The site on this bacterial DUF2513 domain-containing protein mixes nonpolar side chains with charged and polar ones across helices and loops. A binder must cover the former without leaving the latter buried and unpartnered. All structures and effects described here come from computational prediction, and none is measured.

Target: MTTQQTNIERFNELTAKIFAALYASFPVRLALEGTDYGMDDTQTNDKGRTRFNNPEEAKFFLATVNWLLNAGYIDFTHLAGGFPGKAVLTAKGLEVLKAMPATLSPQESLGDLLVSGVKTGAKEALQKGVTYALSAGAAFAWQRITT

Starting nanobody: EVQLVESGGGLVQAGDSLRLSCTASGRTILRHQVAWFRQAPGKEREFVSVIIWSFGITDYADSVRGRFSISADSAKNTVYLQMNSLKPEDTAVYYCAVNTRRFSPDWENEGVYDHWGQGTQVTVSS

The predicted pose of the binder on its target:
């Protein structure tokens, strides 16, 4: 069976990279450049910005970033409204990533697991870590409603 | 409020090049999503190219891919459209448009853009 990466798997990997970067940089805001997240590059021209060649990867990246913003995990500097170039974890995003779930990362935070997993290319750990993080974030909102 | 001014249009022959410019007053357009659209006589306005400078994203309509190049100069708050190997079917009014809201992956859709320039005429004779 040839395994192609599903959209959920692509989303989880991209989300893992974003969470890892923002966890490591917290509370300093970080510019999210697509080349850091597995998107195709062009050669830098002599005025210096690397550009995407693959519009489908760029669209998926923007959709992912928009979802994380709408779901309340990340926030952006937007004095003019809608400028998501520099991002930081929200309170919800940070709380979820500071957790130390016994079944996944009993000796380190989930954020540290994701940072390590990105460095080592540990794709299964990234998938499980993101799945746990997003499930915990949904339960976070549920706890506010039910208590 | 943002106001967009296109410039650089004109009459050229097939095979020639032109460079269009889009300059904004009132705000830095490179914080935003900027696109070029064009409208030929009797046709609907169509997408040409987009730049999201913050993320290093560019895209092109298939009809211009490989011939047109979108770029920006942050020091001049200006977006450019370099048009090479022009054809008579490129004859149109070219509009600069900006989306000042959340960045949209549906960038071919003119409804994404909340501010438009007045347009500049490009005429390519055979």
């Amino acid at each position: 069976m040839t395994t192609q990466q599903t959209n959920i798997e692509r989303f989880n990997e991209l989300t893992a990279k974003i969470f890892a970067a923002l966890y490591a940089s917290f509370p300093v805001r970080l510019a999210l450049e697509g080349t850091d997240y597995g998107m195709d590059d062009t050669q830098t021209n002599d005025k210096g910005r690397t550009r995407f060649n693959n519009p489908e990867e760029a669209k998926f990246f923007l959709a992912t970033v928009n979802w994380l913003l709408n779901a309340g995990y990340i926030d952006f500097t937007h004095l003019a409204g809608g400028f998501p170039g520099k991002a930081v974890l929200t309170a919800k995003g940070l709380e979820v990533l500071k957790a130390m779930p016994a079944t996944l990362s009993p000796q380190e935070s989930l954020g540290d697991l994701l940072v390590s997993g990105v460095k080592t290319g540990a794709k299964e750990a990234l998938q499980k870590g993101v799945t746990y993080a997003l499930s915990a974030g949904a339960a976070f909102a549920w706890q506010r409603i039910t208590t | 409020e943002v106001q967009l001014v296109e410039s650089g249009g004109g009459l050229v022959q097939a095979g020639d090049s032109l460079r269009l410019s889009c300059t904004a007053s009132g705000r830095t357009i490179l914080r935003h999503q900027v696109a070029w659209f064009r409208q030929a006589p009797g046709k609907e306005r169509e997408f040409v190219s987009v730049i999201i400078w913050s993320f290093g994203i560019t895209d092109y309509a298939d009809s211009v891919r490989g011939r047109f190049s979108i770029s920006a100069d942050s020091a001049k708050n200006t977006v450019y459209l370099q048009m090479n190997s022009l054809k008579p079917e490129d004859t149109a009014v070219y509009y600069c448009a900006v989306n000042t809201r959340r960045f949209s992956p549906d960038w071919e859709n003119e409804g994404v853009y909340d501010h438009w320039g007045q347009g500049t005429q490009v005429t390519v004779s055979s």

Numbering is sequential along each chain, with no antibody scheme applied. Each round modifies the incumbent, the best design so far. The starting nanobody approaches mainly through its CDR2 and CDR3 loops, which meet at target Leu62.

## Round 1

With p.Phe55Tyr, p.Ile57Met and p.Asp59Leu, predicted affinity falls sharply. In the incumbent's CDR2, Phe55 lies against target Leu32, Phe61 and Leu62, Ile57 against Phe52, Ala58 and Leu62, and Asp59 against Pro55. The variant has no reliable bound structure. A tyrosine hydroxyl may be costly in such nonpolar surroundings, but its effect is not isolated.

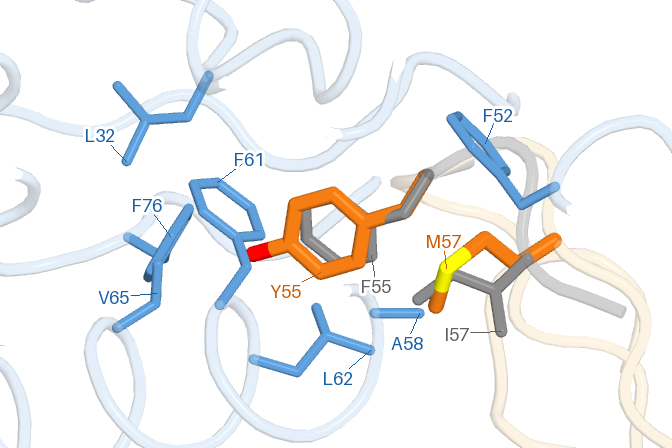
Replacements p.Phe55Tyr and p.Ile57Met near target Leu32, Phe52, Phe61 and Leu62, with old side chains gray, new ones orange and target residues blue. Throughout, dashed lines are the polar contacts of just the one model drawn; the text follows the consensus of the predictions, so the two can differ.

## Round 2

The p.Ile57Leu, p.Arg102Phe, p.Trp107Glu variant is predicted to bind far more weakly than the incumbent. In CDR3, Arg102 originally contacts target Asn66 and Leu69 and hydrogen-bonds to Asn70, while Trp107 covers Ala58, Lys59 and Leu62. No dependable placement emerges. Glutamate cannot supply the indole's broad nonpolar face, and leucine's different branching may also disturb CDR2 packing.

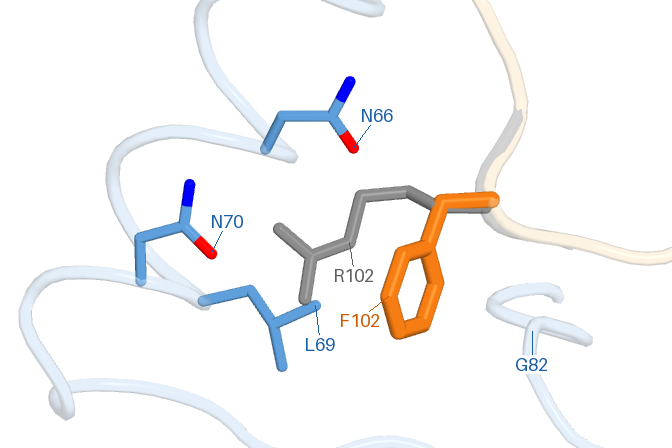
Replacement p.Arg102Phe, laid onto the earlier design's pose, near target Asn66, Leu69 and Asn70.

## Round 3

Carrying p.Arg31Ser in CDR1, the binder is expected to hold the target about as tightly as the incumbent does. Arginine rests on target Phe83, whereas serine only grazes His78 and Leu79. The Phe83 contact appears dispensable, but removing it offers no advantage, so the incumbent stays.

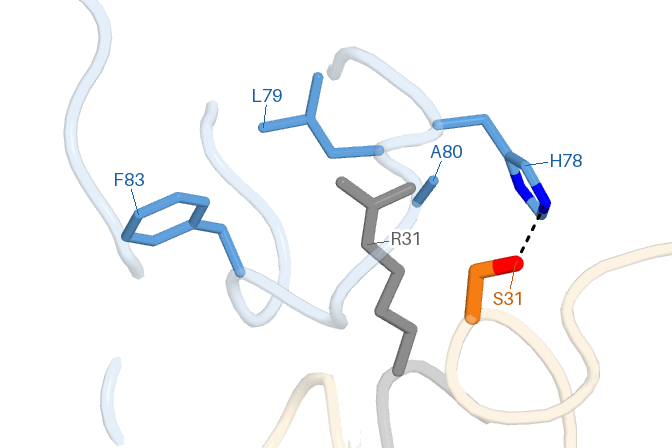
Replacement p.Arg31Ser near target His78, Leu79 and Phe83.

## Round 4

As a result of p.Ser54Thr, p.Phe55Ala and p.Pro105Leu, computed affinity drops steeply. The incumbent has a backbone-mediated hydrogen bond between Ser54 and target Arg49, and its CDR3 Pro105 sits against Lys59 and Leu62. The variant's position on the target is uncertain. Alanine would vacate the space filled by the Phe55 ring and leucine would remove proline's backbone constraint, either of which could contribute.

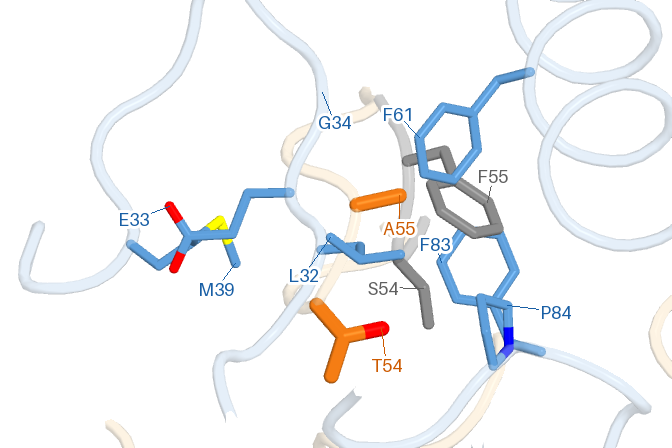
Replacements p.Phe55Ala and p.Ser54Thr near target Leu32, Gly34, Phe61 and Phe83.

## Round 5

For p.Arg102Lys, p.Pro105Ile and p.Glu108Thr, modelled binding is much weaker than the incumbent's. No trustworthy complex is obtained. Threonine cannot reproduce the salt bridge from binder Glu108 to target Lys59, and isoleucine alters the neighbouring Pro105 contact with that same lysine. Position 102 keeps its charge but loses its guanidinium group. These CDR3 changes cannot be assessed separately.

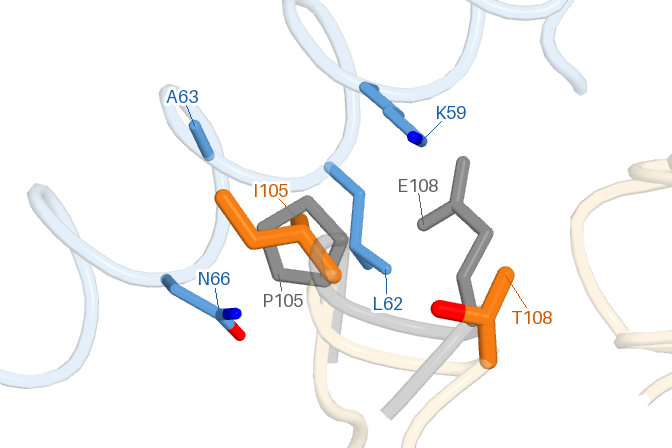
Replacements p.Pro105Ile and p.Glu108Thr near target Lys59, Leu62 and Asn66.

## Round 6

With p.Gly56Ser in CDR2, the binder is predicted to engage the target much as the incumbent does. A main-chain hydrogen bond to target Phe52 gives way to a backbone-mediated bond with Asn53, and binder Ile57 gains contact with Met39. The exchange appears even, and glycine is retained.

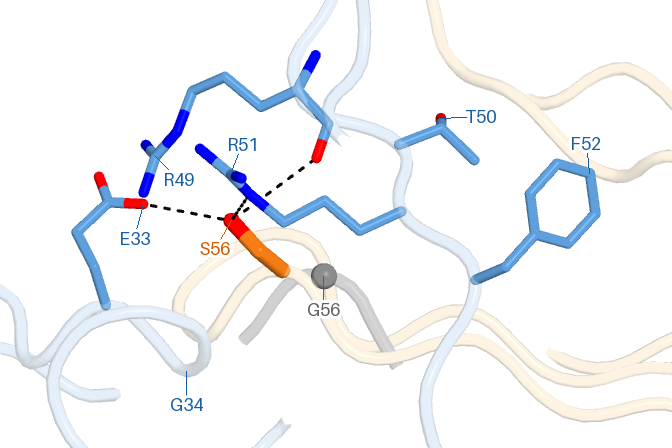
Replacement p.Gly56Ser near target Glu33, Arg51 and Phe52.

## Round 7

Following p.His32Tyr, p.Arg101Lys and p.Trp107Val, predicted affinity decreases greatly. Neither His32 in CDR1 nor Arg101 in CDR3 contacts the target consistently in the incumbent, and the variant cannot be placed with confidence. Valine is plausibly too small to span target Ala58, Lys59 and Leu62 as Trp107 does, although the other replacements could act through loop shape.

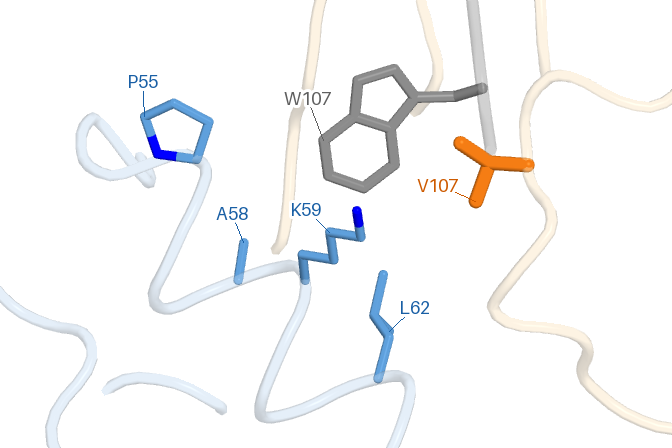
Replacement p.Trp107Val near target Pro55, Ala58, Lys59 and Leu62.

## Round 8

The p.Ile51Phe, p.Ser54Glu, p.Pro105Gly variant shows weaker computed binding than the incumbent. Binder position 51 has no persistent target contact before or after. Glu54 lies against target Gly85 in place of the Arg49 hydrogen bond, and Gly105 only brushes Lys59 and Leu62. The binder shifts, and its Trp53 also leaves Arg49. Reduced packing in both loops may explain the decline.

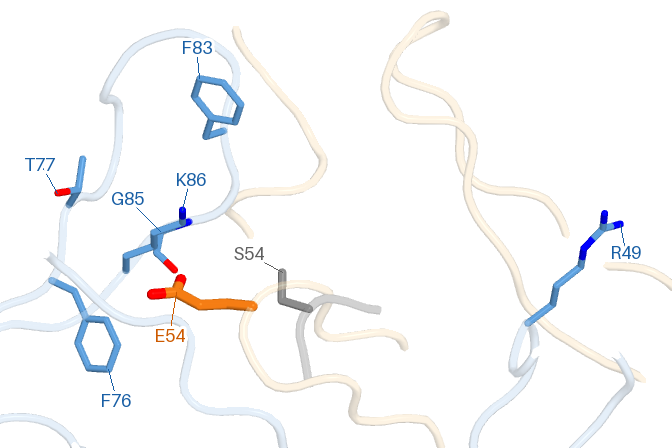
Replacement p.Ser54Glu near target Arg49, Phe76 and Gly85.

## Round 9

Bearing p.Trp107Gln alone, the binder is expected to hold the target far more loosely. The tryptophan's packing on target Ala58, Lys59 and Leu62 gives way to no credible bound arrangement. This isolates position 107. Together with the glutamate and valine variants, it suggests that this helical surface needs a large, flat, mostly nonpolar side chain.

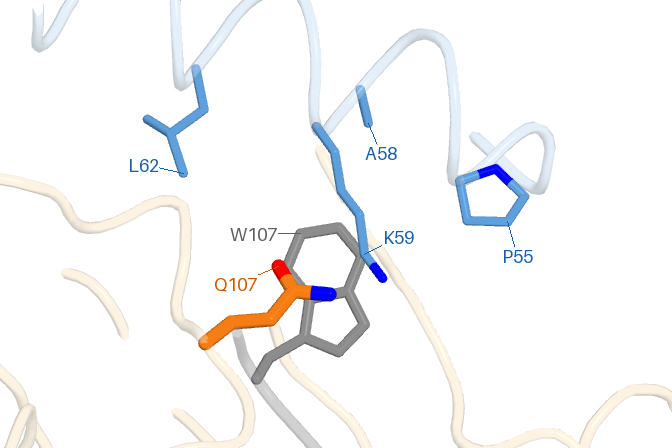
Replacement p.Trp107Gln near target Ala58, Lys59 and Leu62.

## Round 10

With p.Phe55Trp, p.Phe103Tyr and p.Ser104Tyr, modelled affinity falls by a wide margin. In the incumbent's CDR3, Phe103 contacts target Leu62 and Pro84 and forms a backbone-mediated hydrogen bond with Asn66, while Ser104 skims Leu62. The variant lacks a well-defined docking position. All the replacements add bulk around Leu62, where Phe55 also sits, so crowding is a possible cause.

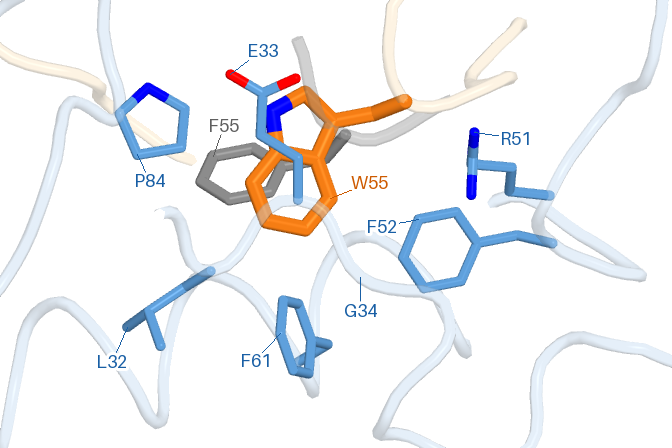
Replacement p.Phe55Trp near target Leu32, Phe52 and Phe61.

## Round 11

For p.Ile52Leu, p.Gly56Asp and p.Asp59Gln, all in CDR2, predicted binding is weaker than the incumbent's. Leu52 meets target Leu62 more fully than isoleucine does, and Gln59 keeps the Pro55 contact while hydrogen-bonding to the Asn53 backbone. Asp56 trades the Phe52 main-chain bond for a salt bridge with Arg51, but lies close to the negatively charged Glu33. The binder moves, and its Trp53 loses target Arg49. Repulsion and displacement may outweigh the new contacts.

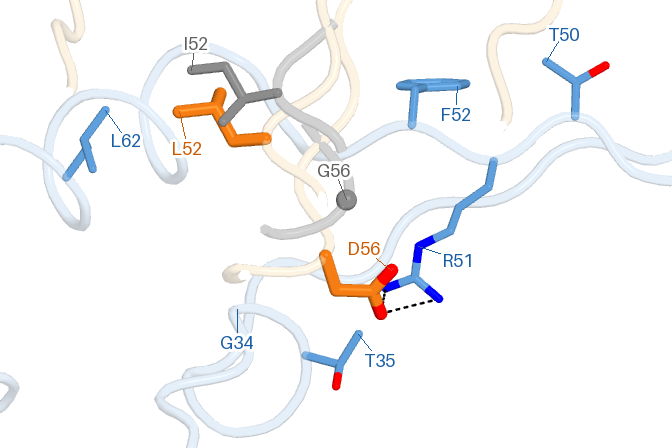
Replacements p.Gly56Asp and p.Ile52Leu near target Arg51, Phe52 and Leu62.

## Round 12

Carrying p.Arg102Ala, p.Phe103Trp and p.Pro105Tyr, the binder is computed to grip the target more loosely. Ala102 gives up the arginine's contacts. Trp103 keeps target Leu62 and the Asn66 bond but exchanges Pro84 for Phe76, while Tyr105 keeps Lys59 and exchanges Leu62 for Ala63. Binder Phe55 reaches target Val65 as the complex rearranges. The larger rings may fit poorly, though no single cause is established.

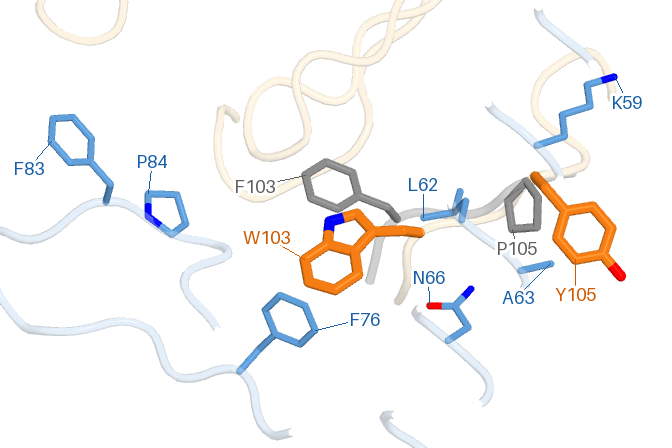
Replacements p.Phe103Trp and p.Pro105Tyr near target Lys59, Leu62, Ala63 and Phe76.

## Round 13

As a result of p.Arg102Gly, predicted affinity increases, and this variant becomes the incumbent. Arginine's contacts with target Asn66, Leu69 and Asn70 disappear, and glycine makes no lasting ones, so contacts do not explain the gain. Glycine's backbone freedom may let CDR3 settle more favorably. The earlier losses with phenylalanine, lysine and alanine here all involve other replacements, and do not show that arginine is needed.

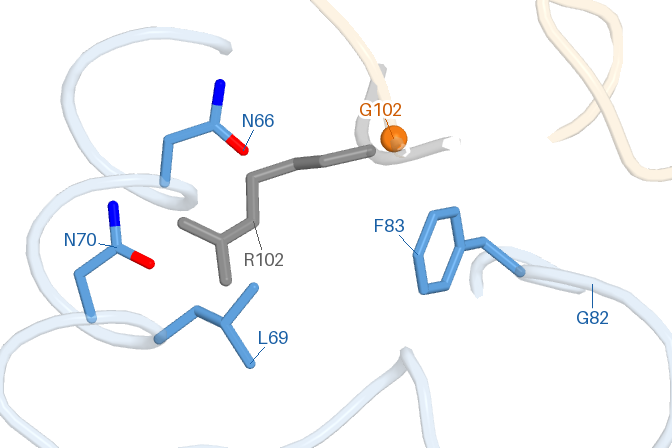
Replacement p.Arg102Gly near target Asn66, Leu69 and Asn70.

## Round 14

The p.Leu30Val, p.Arg31Ser, p.Thr58Leu variant has modelled binding on par with the incumbent, which is retained. Position 30 in CDR1 remains without a stable contact. Arg31, which in this incumbent grazes target Gly82 and Pro84, yields to a serine that hydrogen-bonds to His78. In CDR2, Leu58 touches Arg51 as lightly as threonine does and brushes Phe52.

The binder repositions, bringing its His32, Ile52 and Trp53 against target His78, Leu62 and Gly82, respectively, while its Ser54 loses the Arg49 bond. Gains and losses apparently cancel.

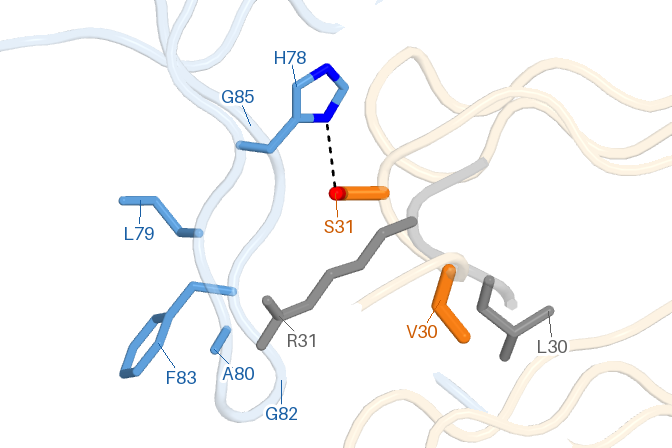
Replacements p.Arg31Ser and p.Leu30Val near target His78, Gly82 and Phe83.

## Round 15

With p.Arg31Ser, p.Trp53Arg and p.Thr58Leu, the binder is predicted to hold the target more tightly, and all three replacements carry forward. Ser31 both hydrogen-bonds to and rests against target His78. Where Trp53 leans on Lys47 in the incumbent, Arg53 hydrogen-bonds to the Gly82 backbone, a suitable partner for a guanidinium donor. Leu58 packs more fully on Arg51.

In the shifted complex, binder Leu30, His32 and Ser54 gain target Gly82, His78 and Phe76, respectively, and the Ser54 bond to Arg49 is lost. This variant differs from round 14 only in having Leu30 and Arg53, which suggests that one or both help secure the Gly82 loop.

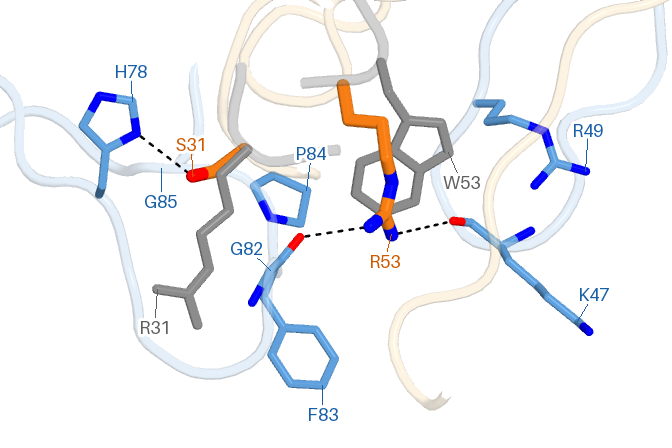
Replacements p.Arg31Ser and p.Trp53Arg near target Lys47, His78 and Gly82.

## Round 16

Following p.Leu30Val, p.Arg53Ser and p.Pro105Ala, computed affinity declines steeply. The shorter Val30 and Ser53 both lose target Gly82, and Ala105 retains Lys59 but not Leu62. Binder Ser31 also detaches from target His78, and Ile57 from Leu62. These secondary losses suggest that the loop and helix contacts support one another.

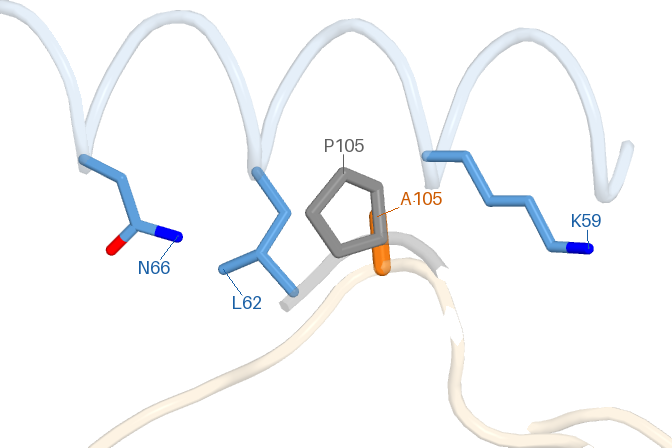
Replacement p.Pro105Ala near target Lys59, Leu62 and Asn66.

## Round 17

For p.Arg53Trp, p.Leu58Thr and p.Phe103Tyr, expected binding is weaker than the incumbent's. Trp53 forfeits the Gly82 hydrogen bond and only grazes target Arg49, while Thr58 leaves Arg51 and brushes Thr50. Tyr103 preserves phenylalanine's contacts with Leu62, Phe76, His78 and Asn66.

As the binder moves, its Ser31 gains target Pro84 but loses the His78 bond, Leu30 leaves Gly82, and Ser54 leaves Phe76. The contacts point toward the two reversions, although a cost from the tyrosine hydroxyl is not excluded.

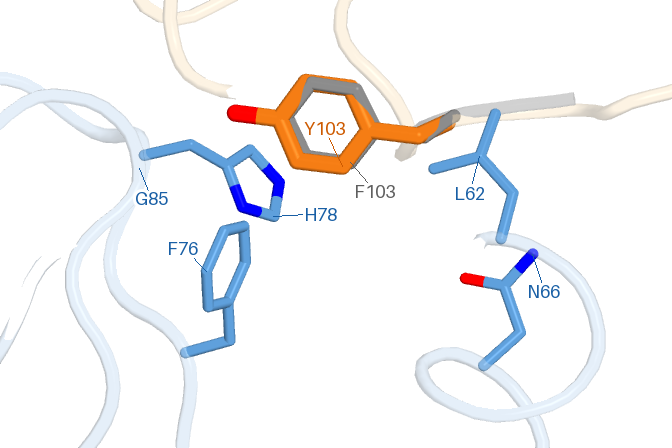
Replacement p.Phe103Tyr near target Leu62, Asn66, Phe76 and His78.

## Final design and target preferences

The best design is the round 15 variant, which combines p.Arg31Ser, p.Trp53Arg, p.Thr58Leu and p.Arg102Gly. It is predicted to bind far better than the starting nanobody, through a confidently modelled interface.

Final sequence: EVQLVESGGGLVQAGDSLRLSCTASGRTILSHQVAWFRQAPGKEREFVSVIIRSFGILDYADSVRGRFSISADSAKNTVYLQMNSLKPEDTAVYYCAVNTRGFSPDWENEGVYDHWGQGTQVTVSS

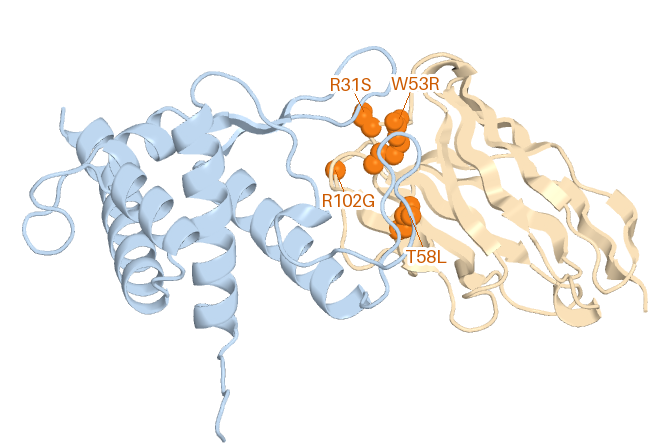
The whole final complex, with the target pale blue, the binder pale orange and side chains that differ from the start as orange spheres.

The predictions favor a nonpolar core around target Leu62, formed by binder Phe55, Ile57, Phe103, Pro105 and Trp107, with an acidic Glu108 paired to target Lys59. The large aromatic at 107 has direct support. The case for retaining the others rests on their contacts and on combined replacements.

Around that core, they favor a small hydrogen-bonding residue at binder position 31 for target His78, a long donor at 53 and leucine at 30 for Gly82, and a nonpolar side chain at 58 for Arg51. These are supported as a group. Glycine is preferred to arginine at 102, despite making no steady contact.

The predictions argue against smaller or more polar side chains at 107, and less directly against resizing Phe55, replacing Pro105, crowding Leu62 or placing a negative charge at 56 beside target Glu33.